# Notebook: a minibinder for a chloramphenicol phosphotransferase-like protein

The target is a chloramphenicol phosphotransferase-like protein from the *Fusarium sambucinum* species complex; the sequence shown may be one domain of it.

Target sequence: MVTTPSNNPRLSRSLFPTPKGRVVILNGASASTKAAVLGALEPQLVDSKTQIVDSYIMTNTASLDLIERELRSVYMEQVLKSADQGQTILLVACLLNNSDGRRDLDNILSTFRGKQVPLAWVDADFEPRDSAHGCSPTAGHRDTRTRPDTRRTVLPSRTRNDLEGIELVTRTLTTTHSTQEAVQELLGLMGLTR

Starting binder sequence: MKTREYEFEINLGLGLIADVIVRLIPHPNGDPDDPNAYIVVVDSLKVYDKDGEEKPATLDGTQLDLDPFKDEGYSFSDKVAEKIEELEKERKQ

The predicted pose of the binder on its target:
Amino acid sequence: MVTTPSNNPRLSRSLFPTPKGRVVILNGASASTKAAVLGALEPQLVDSKTQIVDSYIMTNTASLDLIERELRSVYMEQVLKSADQGQTILLVACLLNNSDGRRDLDNILSTFRGKQVPLAWVDADFEPRDSAHGCSPTAGHRDTRTRPDTRRTVLPSRTRNDLEGIELVTRTLTTTHSTQEAVQELLGLMGLTR
Amino acid sequence: MKTREYEFEINLGLGLIADVIVRLIPHPNGDPDDPNAYIVVVDSLKVYDKDGEEKPATLDGTQLDLDPFKDEGYSFSDKVAEKIEELEKERKQ
Repeated sequence: MVTTPSNNPRLSRSLFPTPKGRVVILNGASASTKAAVLGALEPQLVDSKTQIVDSYIMTNTASLDLIERELRSVYMEQVLKSADQGQTILLVACLLNNSDGRRDLDNILSTFRGKQVPLAWVDADFEPRDSAHGCSPTAGHRDTRTRPDTRRTVLPSRTRNDLEGIELVTRTLTTTHSTQEAVQELLGLMGLTR
Repeated sequence: MKTREYEFEINLGLGLIADVIVRLIPHPNGDPDDPNAYIVVVDSLKVYDKDGEEKPATLDGTQLDLDPFKDEGYSFSDKVAEKIEELEKERKQ
């Protein structure tokens, strides 16, 4: 279709069909992959009520697990308050696929129960083909979490009982092409269109 | 005794600021050439919102694991370590 979308502005207003905000959690093990996606995403958030929060508190891999849990509770309260005020919040997380990560995931979901704030959980446990990830000094294939037969990060359960009272959408970023495709998925989940 | 104390702020986003006090405690048998020659203990962590209201978060001397060989994602511990490295460079100038 031609890029002159004389398509009506009403369609474009789907970015903002209601005044409510929403929360998108970008959960993945590769810091460099997340940084690449976020770096490409950030310039496209102009004029939106959107905040990208690199909340390094949303990781269960640190020796400060107790500290991070205390901070996480305070943090999530503020996230929900911001969303209730119409903000769209993109949280960056690294919750591993282990018992601690499962518990932390359940706690987060519990925070959303009954709040009527849409939540999108995005599995970013992938490596974009056009990423400079392998060339990054911090990433060098030292990201040894590349065990292909095992998921590195946790996903919400799909059972209906576990999701009662939560407006949850899950999405797996399995891009075979580019960082830009991951950005477009996130924009869609955040209620923004190209 | 060569214990050192630092106080600094970490921006948590969403208008939240963490005010952190740490102690760097030398290992009893630490090798001065060992990058882990000291233990980091968080003595105080207080969180404030943009209005200056303190949010409830409480810590009792939590030891940080700053092992650079951990295969883990970027965390609050890593942010604290970056601040400490920055302050140590300034001290040693």

Everything below is computed: the structures are predictions, and each outcome comes from a prediction model's score of the interface, not from a laboratory measurement.

## The loop ahead of helix 1, and the K55 to L59 loop

The first mutant carried two edits, G73P and Y74F, in the binder loop that leads into helix 1. Predicted binding was essentially unchanged, so the starting design stayed the working design. G73 had only grazed the target's C94, and P73 reached nothing lasting. Y74 had rested against the target's Y56, and F74 did the same. The two side chains differ by one hydroxyl, and the shared aromatic ring probably supplied most of that contact.

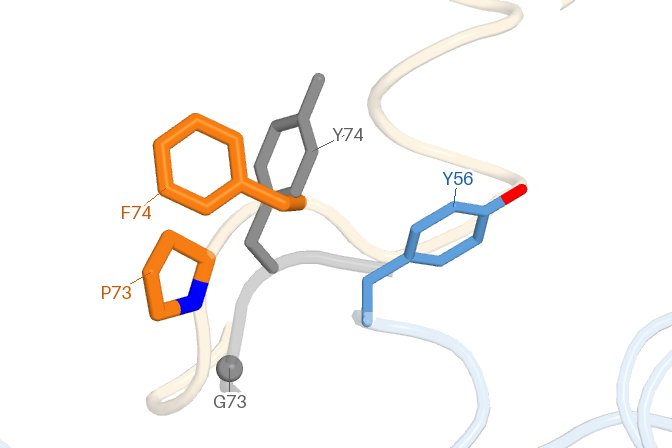
Close-up of Y74F and G73P, with the old side chains in gray, the new ones in orange and the target's Y56 in blue; the old binder is laid onto the new pose. In every panel, a dashed line is a polar contact in that particular model; a bond that most other predictions lack is treated as absent in the text.

The next mutant paired K70P with E72S, in the same loop. It ranked about level with the working design, which was kept. K70 had made only light contact with the target's T61 and S63, and P70 made none that lasted. E72 had formed a hydrogen bond to the target's T61 and lain against it; the shorter S72 merely brushed T59 and N60. Losing that hydrogen bond brought no clear predicted cost, perhaps because it sat at a polar, marginal part of the interface.

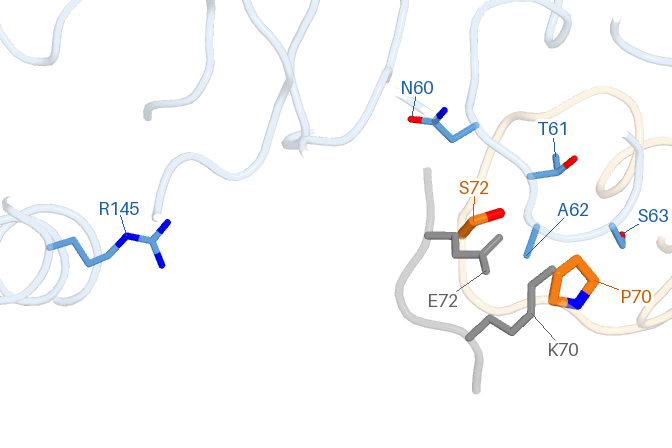
Close-up of E72S and K70P, with the target's N60, T61, A62, S63 and R145 drawn.

K55Q and E72D came together in another mutant, the first edit in the loop before strand 4 and the second back in the loop before helix 1. Predicted affinity stayed about the same, and neither edit was carried forward. Q55 still lay against the target's V74, as K55 had. D72, one carbon shorter than E72, lost the hydrogen bond to T61 and only skimmed N60. The binder's Y74 also lost its contact with the target's Y56, again without a clear change in rank.

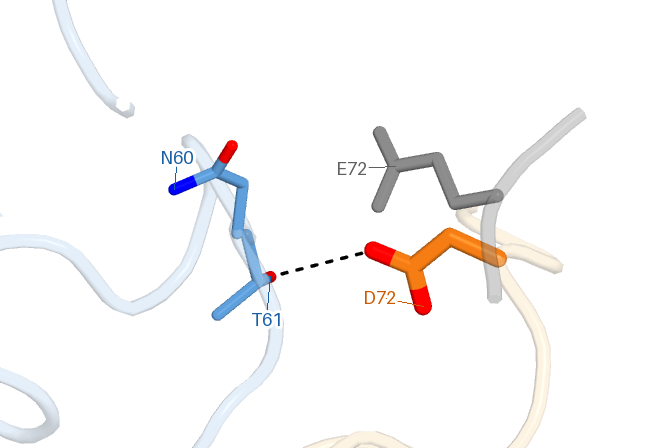
Close-up of E72D, with the target's N60 and T61 drawn and the old binder laid onto the new pose.

T58D was a single edit in the K55 to L59 loop. The mutant ranked about the same as the working design, which remained in place. T58 had come only lightly near the target's E70, and D58 had no lasting contact at all. An acidic side chain has no charge attraction to offer beside glutamate, which may be why nothing was gained. Elsewhere, the binder's L45 lost its contact with the target's L71, and K55 came near K81, which carries the same charge.

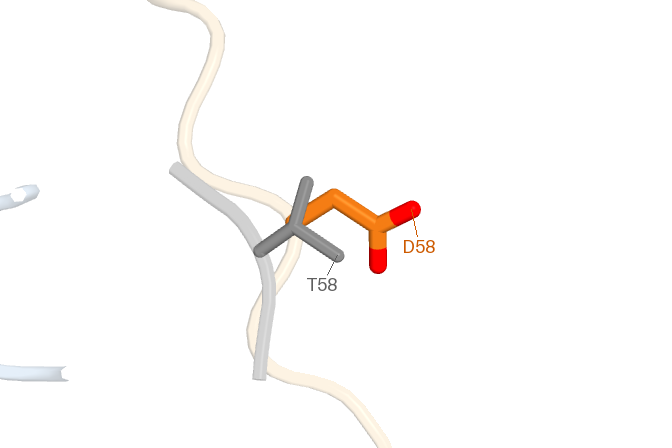
Close-up of T58D, where no target residue is close enough to be drawn.

E72D was then tried alone. Predicted binding was again unchanged, and E72 stayed. This mutant isolates the edit: the hydrogen bond to the target's T61 disappeared, D72 brushed only T59, and the rank held. The bond therefore seems dispensable in these predictions. Small shifts came with it, as the binder's K70 settled against the target's S63 while L14 lost V79.

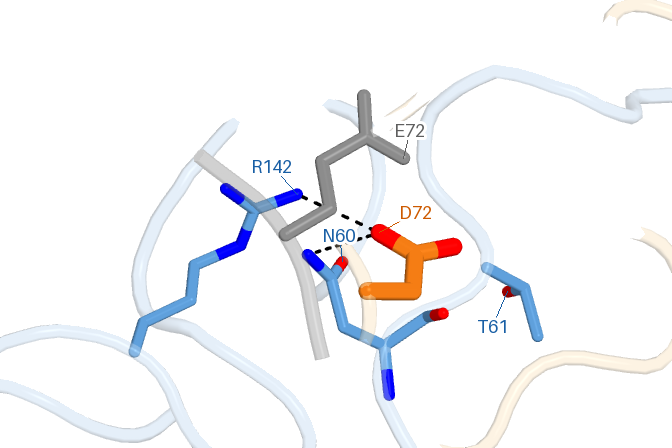
Close-up of E72D as a single edit, with the target's N60, T61 and R142 drawn and the old binder laid onto the new pose.

## The L14 loop, the start of helix 1, and L64

L14E and F76Y were combined next, one in the loop between strands 1 and 2 and the other at the start of helix 1. This mutant ranked far lower, and the working design was kept. L14 had been surrounded by the target's V53, Y75, Q78 and V79, while F76 had covered Y56, L64, I67 and L71. The model gave no trustworthy placement for the mutant, so its new contacts cannot be read. A charged glutamate is a poor replacement for leucine in a largely nonpolar site, which probably contributed, but the pair does not show how much F76Y mattered.

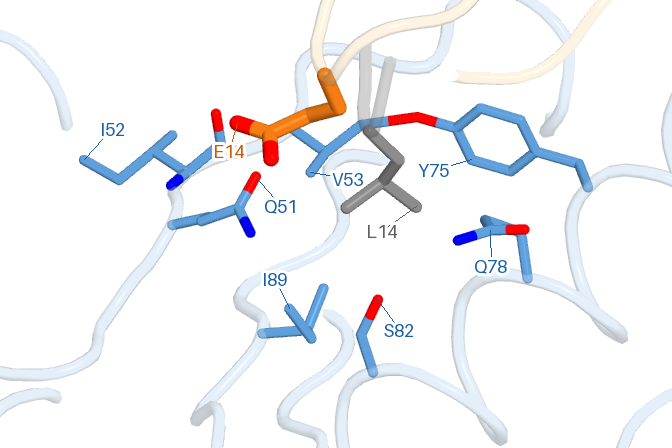
Close-up of L14E, laid onto the earlier design's pose, with the target's Q51, I52, V53, Y75, Q78, S82 and I89 drawn.

In L64I, a loop leucine of the binder was exchanged for its isomer. Predicted affinity did not move appreciably, and L64 was retained. The binder's L64 had touched the target's own L64; I64 lay against the target's I67 instead. Both side chains are nonpolar and equal in size, so trading one greasy neighbor for another plausibly came out even.

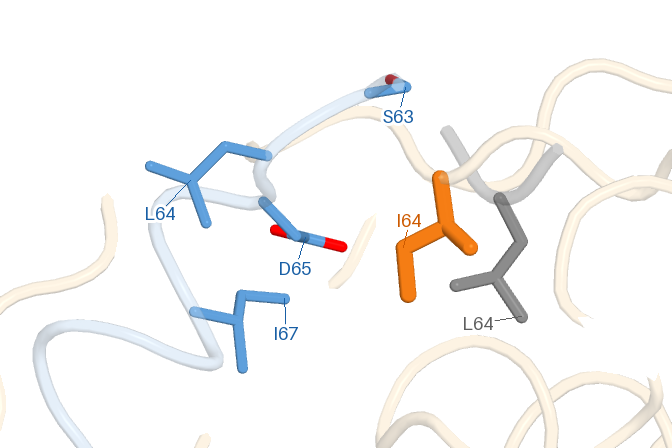
Close-up of L64I in the binder, with the target's S63, L64, D65 and I67 drawn.

## Positions 58 and 74, and strand 2

T58K and Y74N were introduced together, in the two loops already visited. The mutant ranked higher, a plain improvement, and both edits were carried into the new working design. K58 remained only lightly in contact with the target's E70, and N74 grazed D54, S55 and Y56 where Y74 had rested on Y56. The whole pose shifted: the binder's L14 gained Q51, L16 gained V74 and E72 gained Y56, while K79 let go of Y56. A positive charge near E70 is a reasonable partial explanation, but the pair cannot be split into separate credits.

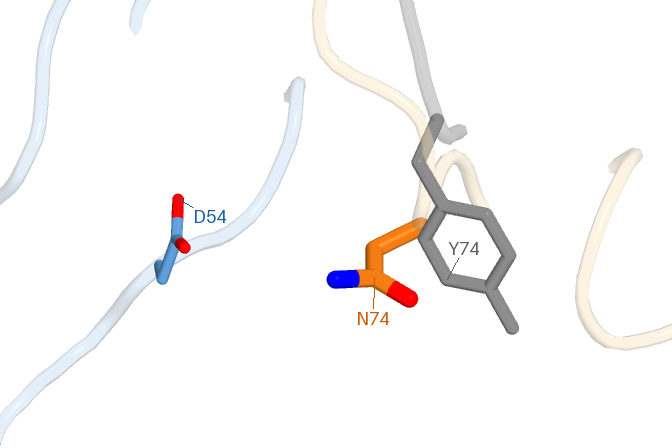
Close-up of Y74N, with the target's D54 drawn and the old binder laid onto the new pose.

L16M, in strand 2, was paired with K58V, which replaced the newly placed lysine. Predicted binding was reduced, and the working design stood. L16 had touched the target's V74, Y75 and Q78; M16 kept Y75 and Q78 but lost V74. V58 actually lay more firmly against E70 than K58 had, yet it brought no charge to pair with that glutamate, which may have counted against it. The pose also moved, and the binder's L14 lost Q51, so the blame cannot be assigned to either edit.

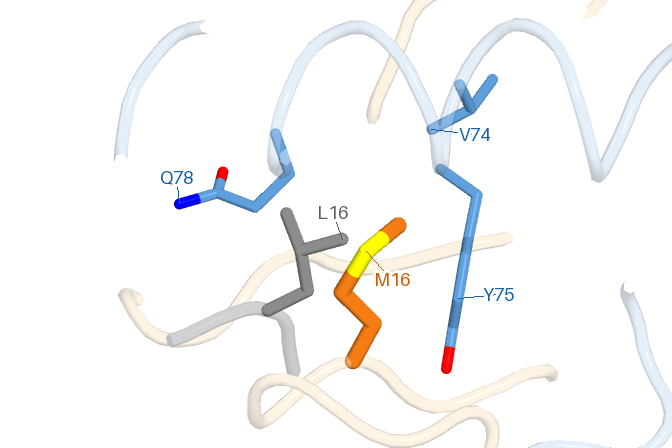
Close-up of L16M, with the target's V74, Y75 and Q78 drawn.

## Position 59 and helix 1

L59V trimmed one carbon from a nonpolar side chain at the end of the K55 to L59 loop. The mutant ranked higher, and V59 joined the working design. The contacts do not explain this gain. L59 had lain against the target's L66, I67 and E70, whereas V59 showed no lasting contact in this pose, and the binder's S77 lost a hydrogen bond to the target's D65. Being a single edit, it does tie the improvement to this position, even though the cause remains open.

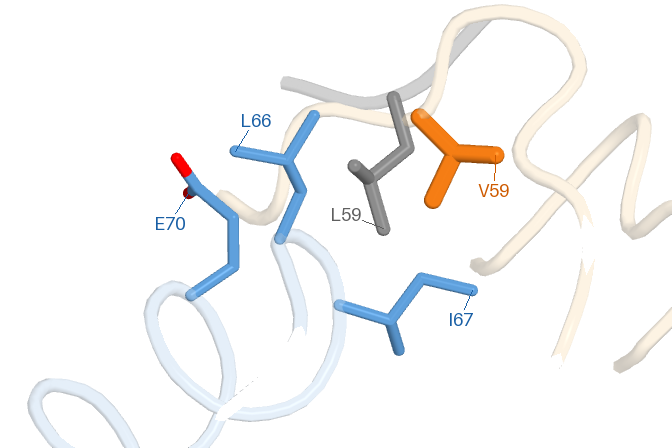
Close-up of L59V, with the target's L66, I67 and E70 drawn.

S77G removed a small polar side chain from the first turn of helix 1. Predicted affinity was about the same, and S77 was kept. The serine had only brushed the target's D65 and E68, so the glycine had little to lose when it touched neither. The binder's E72 drifted close to the target's D54, a pairing of like charges, without a visible penalty in rank.

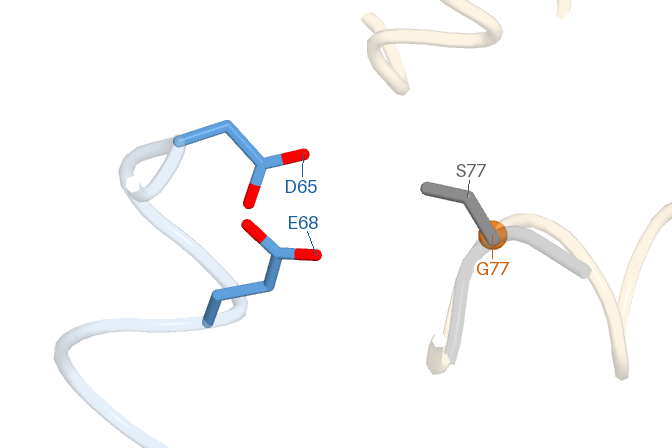
Close-up of S77G, with the target's D65 and E68 drawn.

## K55, strand 2, and K50

K55E reversed the charge at the start of the K55 to L59 loop. The mutant ranked lower, and K55 remained. The lysine had lain against the target's V74 and formed a salt bridge with E77, despite having the like-charged K81 nearby. E55 kept V74 but set a negative charge beside E77, so repulsion in place of attraction is the likely reason for the fall. The binder's K58 also lost a backbone hydrogen bond to the target's E70.

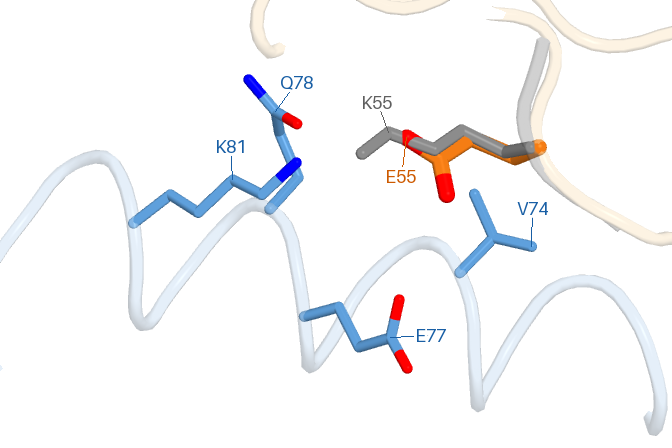
Close-up of K55E, with the target's V74, E77, Q78 and K81 drawn.

L16Q placed an uncharged polar side chain in strand 2. Predicted binding was reduced severely, and L16 was retained. The leucine had rested against the target's V74 and Q78; with glutamine there, the model no longer settled on a reliable arrangement, so no replacement contacts can be described. Glutamine is similar in size to leucine, which suggests that polarity, more than bulk, was the problem.

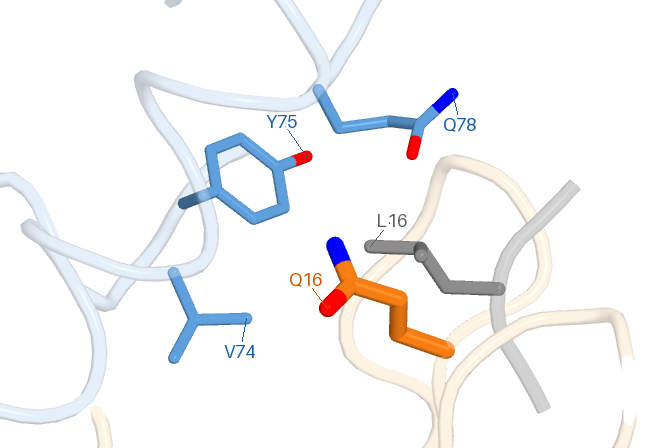
Close-up of L16Q, with the target's V74, Y75 and Q78 drawn.

L16S was joined by K55R in the next mutant. It ranked far lower, and neither edit was kept. S16 only skimmed the target's Q78 and lost V74. R55 preserved both the contact with V74 and the salt bridge with E77. The binder's L14 lost its backbone hydrogen bond to Q78 and its packing there, while V47, D49 and V59 picked up new neighbors that did not make up the difference. The small, polar serine is the likelier source of the harm, although K55R was never tested alone.

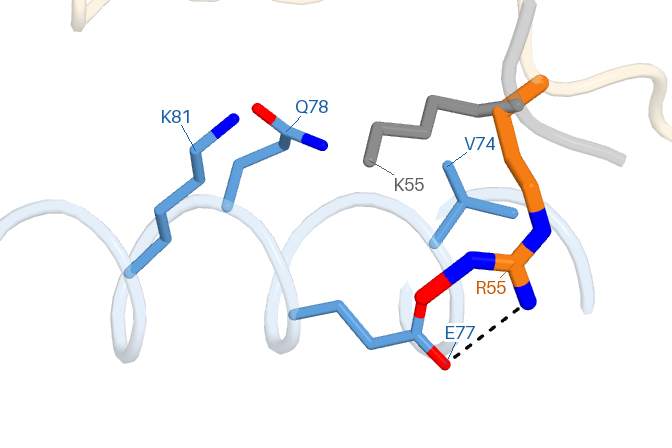
Close-up of K55R, with the target's V74, E77, Q78 and K81 drawn.

K50E reversed a charge in the loop after strand 3. The outcome was about even, and K50 stayed. The lysine had made no lasting contact, and E50 merely brushed the target's Q78, so the edit probably fell outside the part that matters. The binder's L16 lost its contact with V74 here too, yet the rank held; losing that one contact is therefore not enough to account for the poorer result of L16M with K58V.

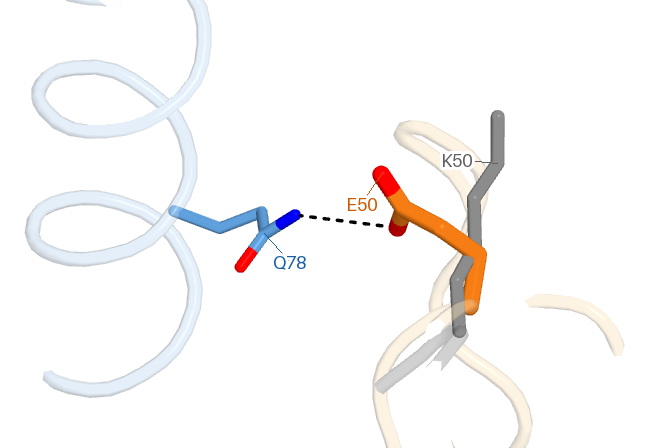
Close-up of K50E, with the target's Q78 drawn.

## The start of helix 1, and the L66 loop

F76P replaced the aromatic side chain at the start of helix 1 with a compact ring. Predicted affinity rose plainly, and P76 entered the working design. F76 had lain against the target's I67 and L71; P76 kept L71, gave up I67 and took on I57 and E68. The binder's V59 now rested on I67 and E70. There were losses as well: V42 and T62 let go of I67, and K58 lost its backbone hydrogen bond to E70. One possible reading is that a smaller nonpolar group let V59 fit against the target.

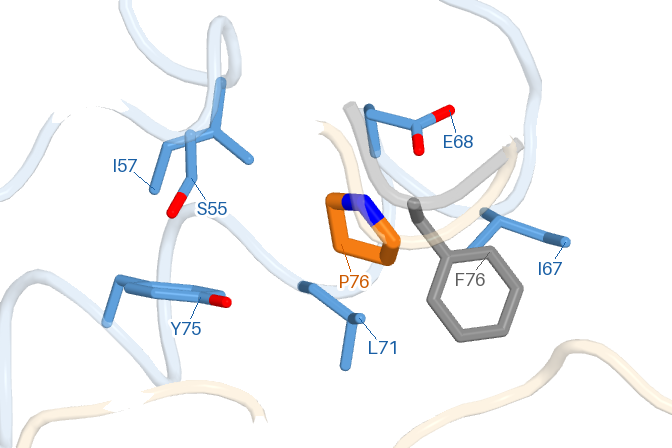
Close-up of F76P, with the target's S55, I57, I67, E68, L71 and Y75 drawn.

L66M exchanged one nonpolar side chain for another in the binder loop ahead of helix 1. It ranked about the same, and the working design did not change. Neither the binder's L66 nor M66 had a lasting contact with the target, which fits the flat result.

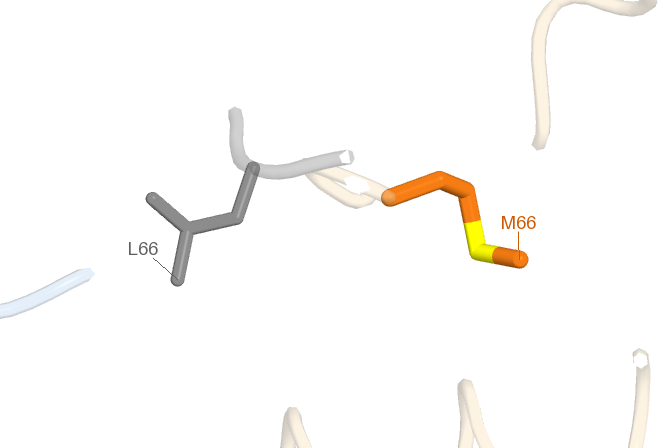
Close-up of L66M in the binder, with the old binder laid onto the new pose and no target residue close enough to be drawn.

## The best design and what the target wants

The best design was the one carrying T58K, Y74N, L59V and F76P, and it ranked far above the start.

Final binder sequence: MKTREYEFEINLGLGLIADVIVRLIPHPNGDPDDPNAYIVVVDSLKVYDKDGEEKPAKVDGTQLDLDPFKDEGNSPSDKVAEKIEELEKERKQ

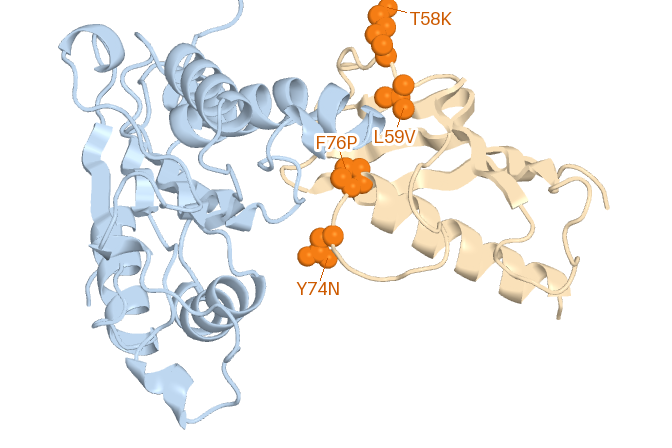
The whole final complex, with the target in pale blue, the binder in pale orange and the side chains that differ from the start shown as orange spheres.

The predictions favor a nonpolar core on the binder facing the target helix that carries I67, L71, V74, Y75 and Q78. L16 is its clearest anchor: glutamine alone was very damaging, and serine and methionine also ranked lower, though each came with a second edit. L14 sits among V53, Q78 and V79 and looks best left nonpolar, but the evidence against a charge there is shared with F76Y.

Around that core, charge should complement the target's acidic residues. K55 pairs with E77, and reversing its charge cost predicted binding; glutamine was tolerated there in the starting design, alongside E72D. A lysine at 58, near E70, is favored with less certainty, since it always changed together with another edit.

At 59 and 76, compact nonpolar side chains did better than larger ones: valine over leucine, and proline over phenylalanine. N74 belongs to an improved pair, so its own worth is unknown. Positions 50, 64, 66, 72 and 77 accepted the single edits tried without a clear change, which makes them poor places to look for large gains by similar swaps. The main things to avoid are polar groups at 16 and a negative charge at 55.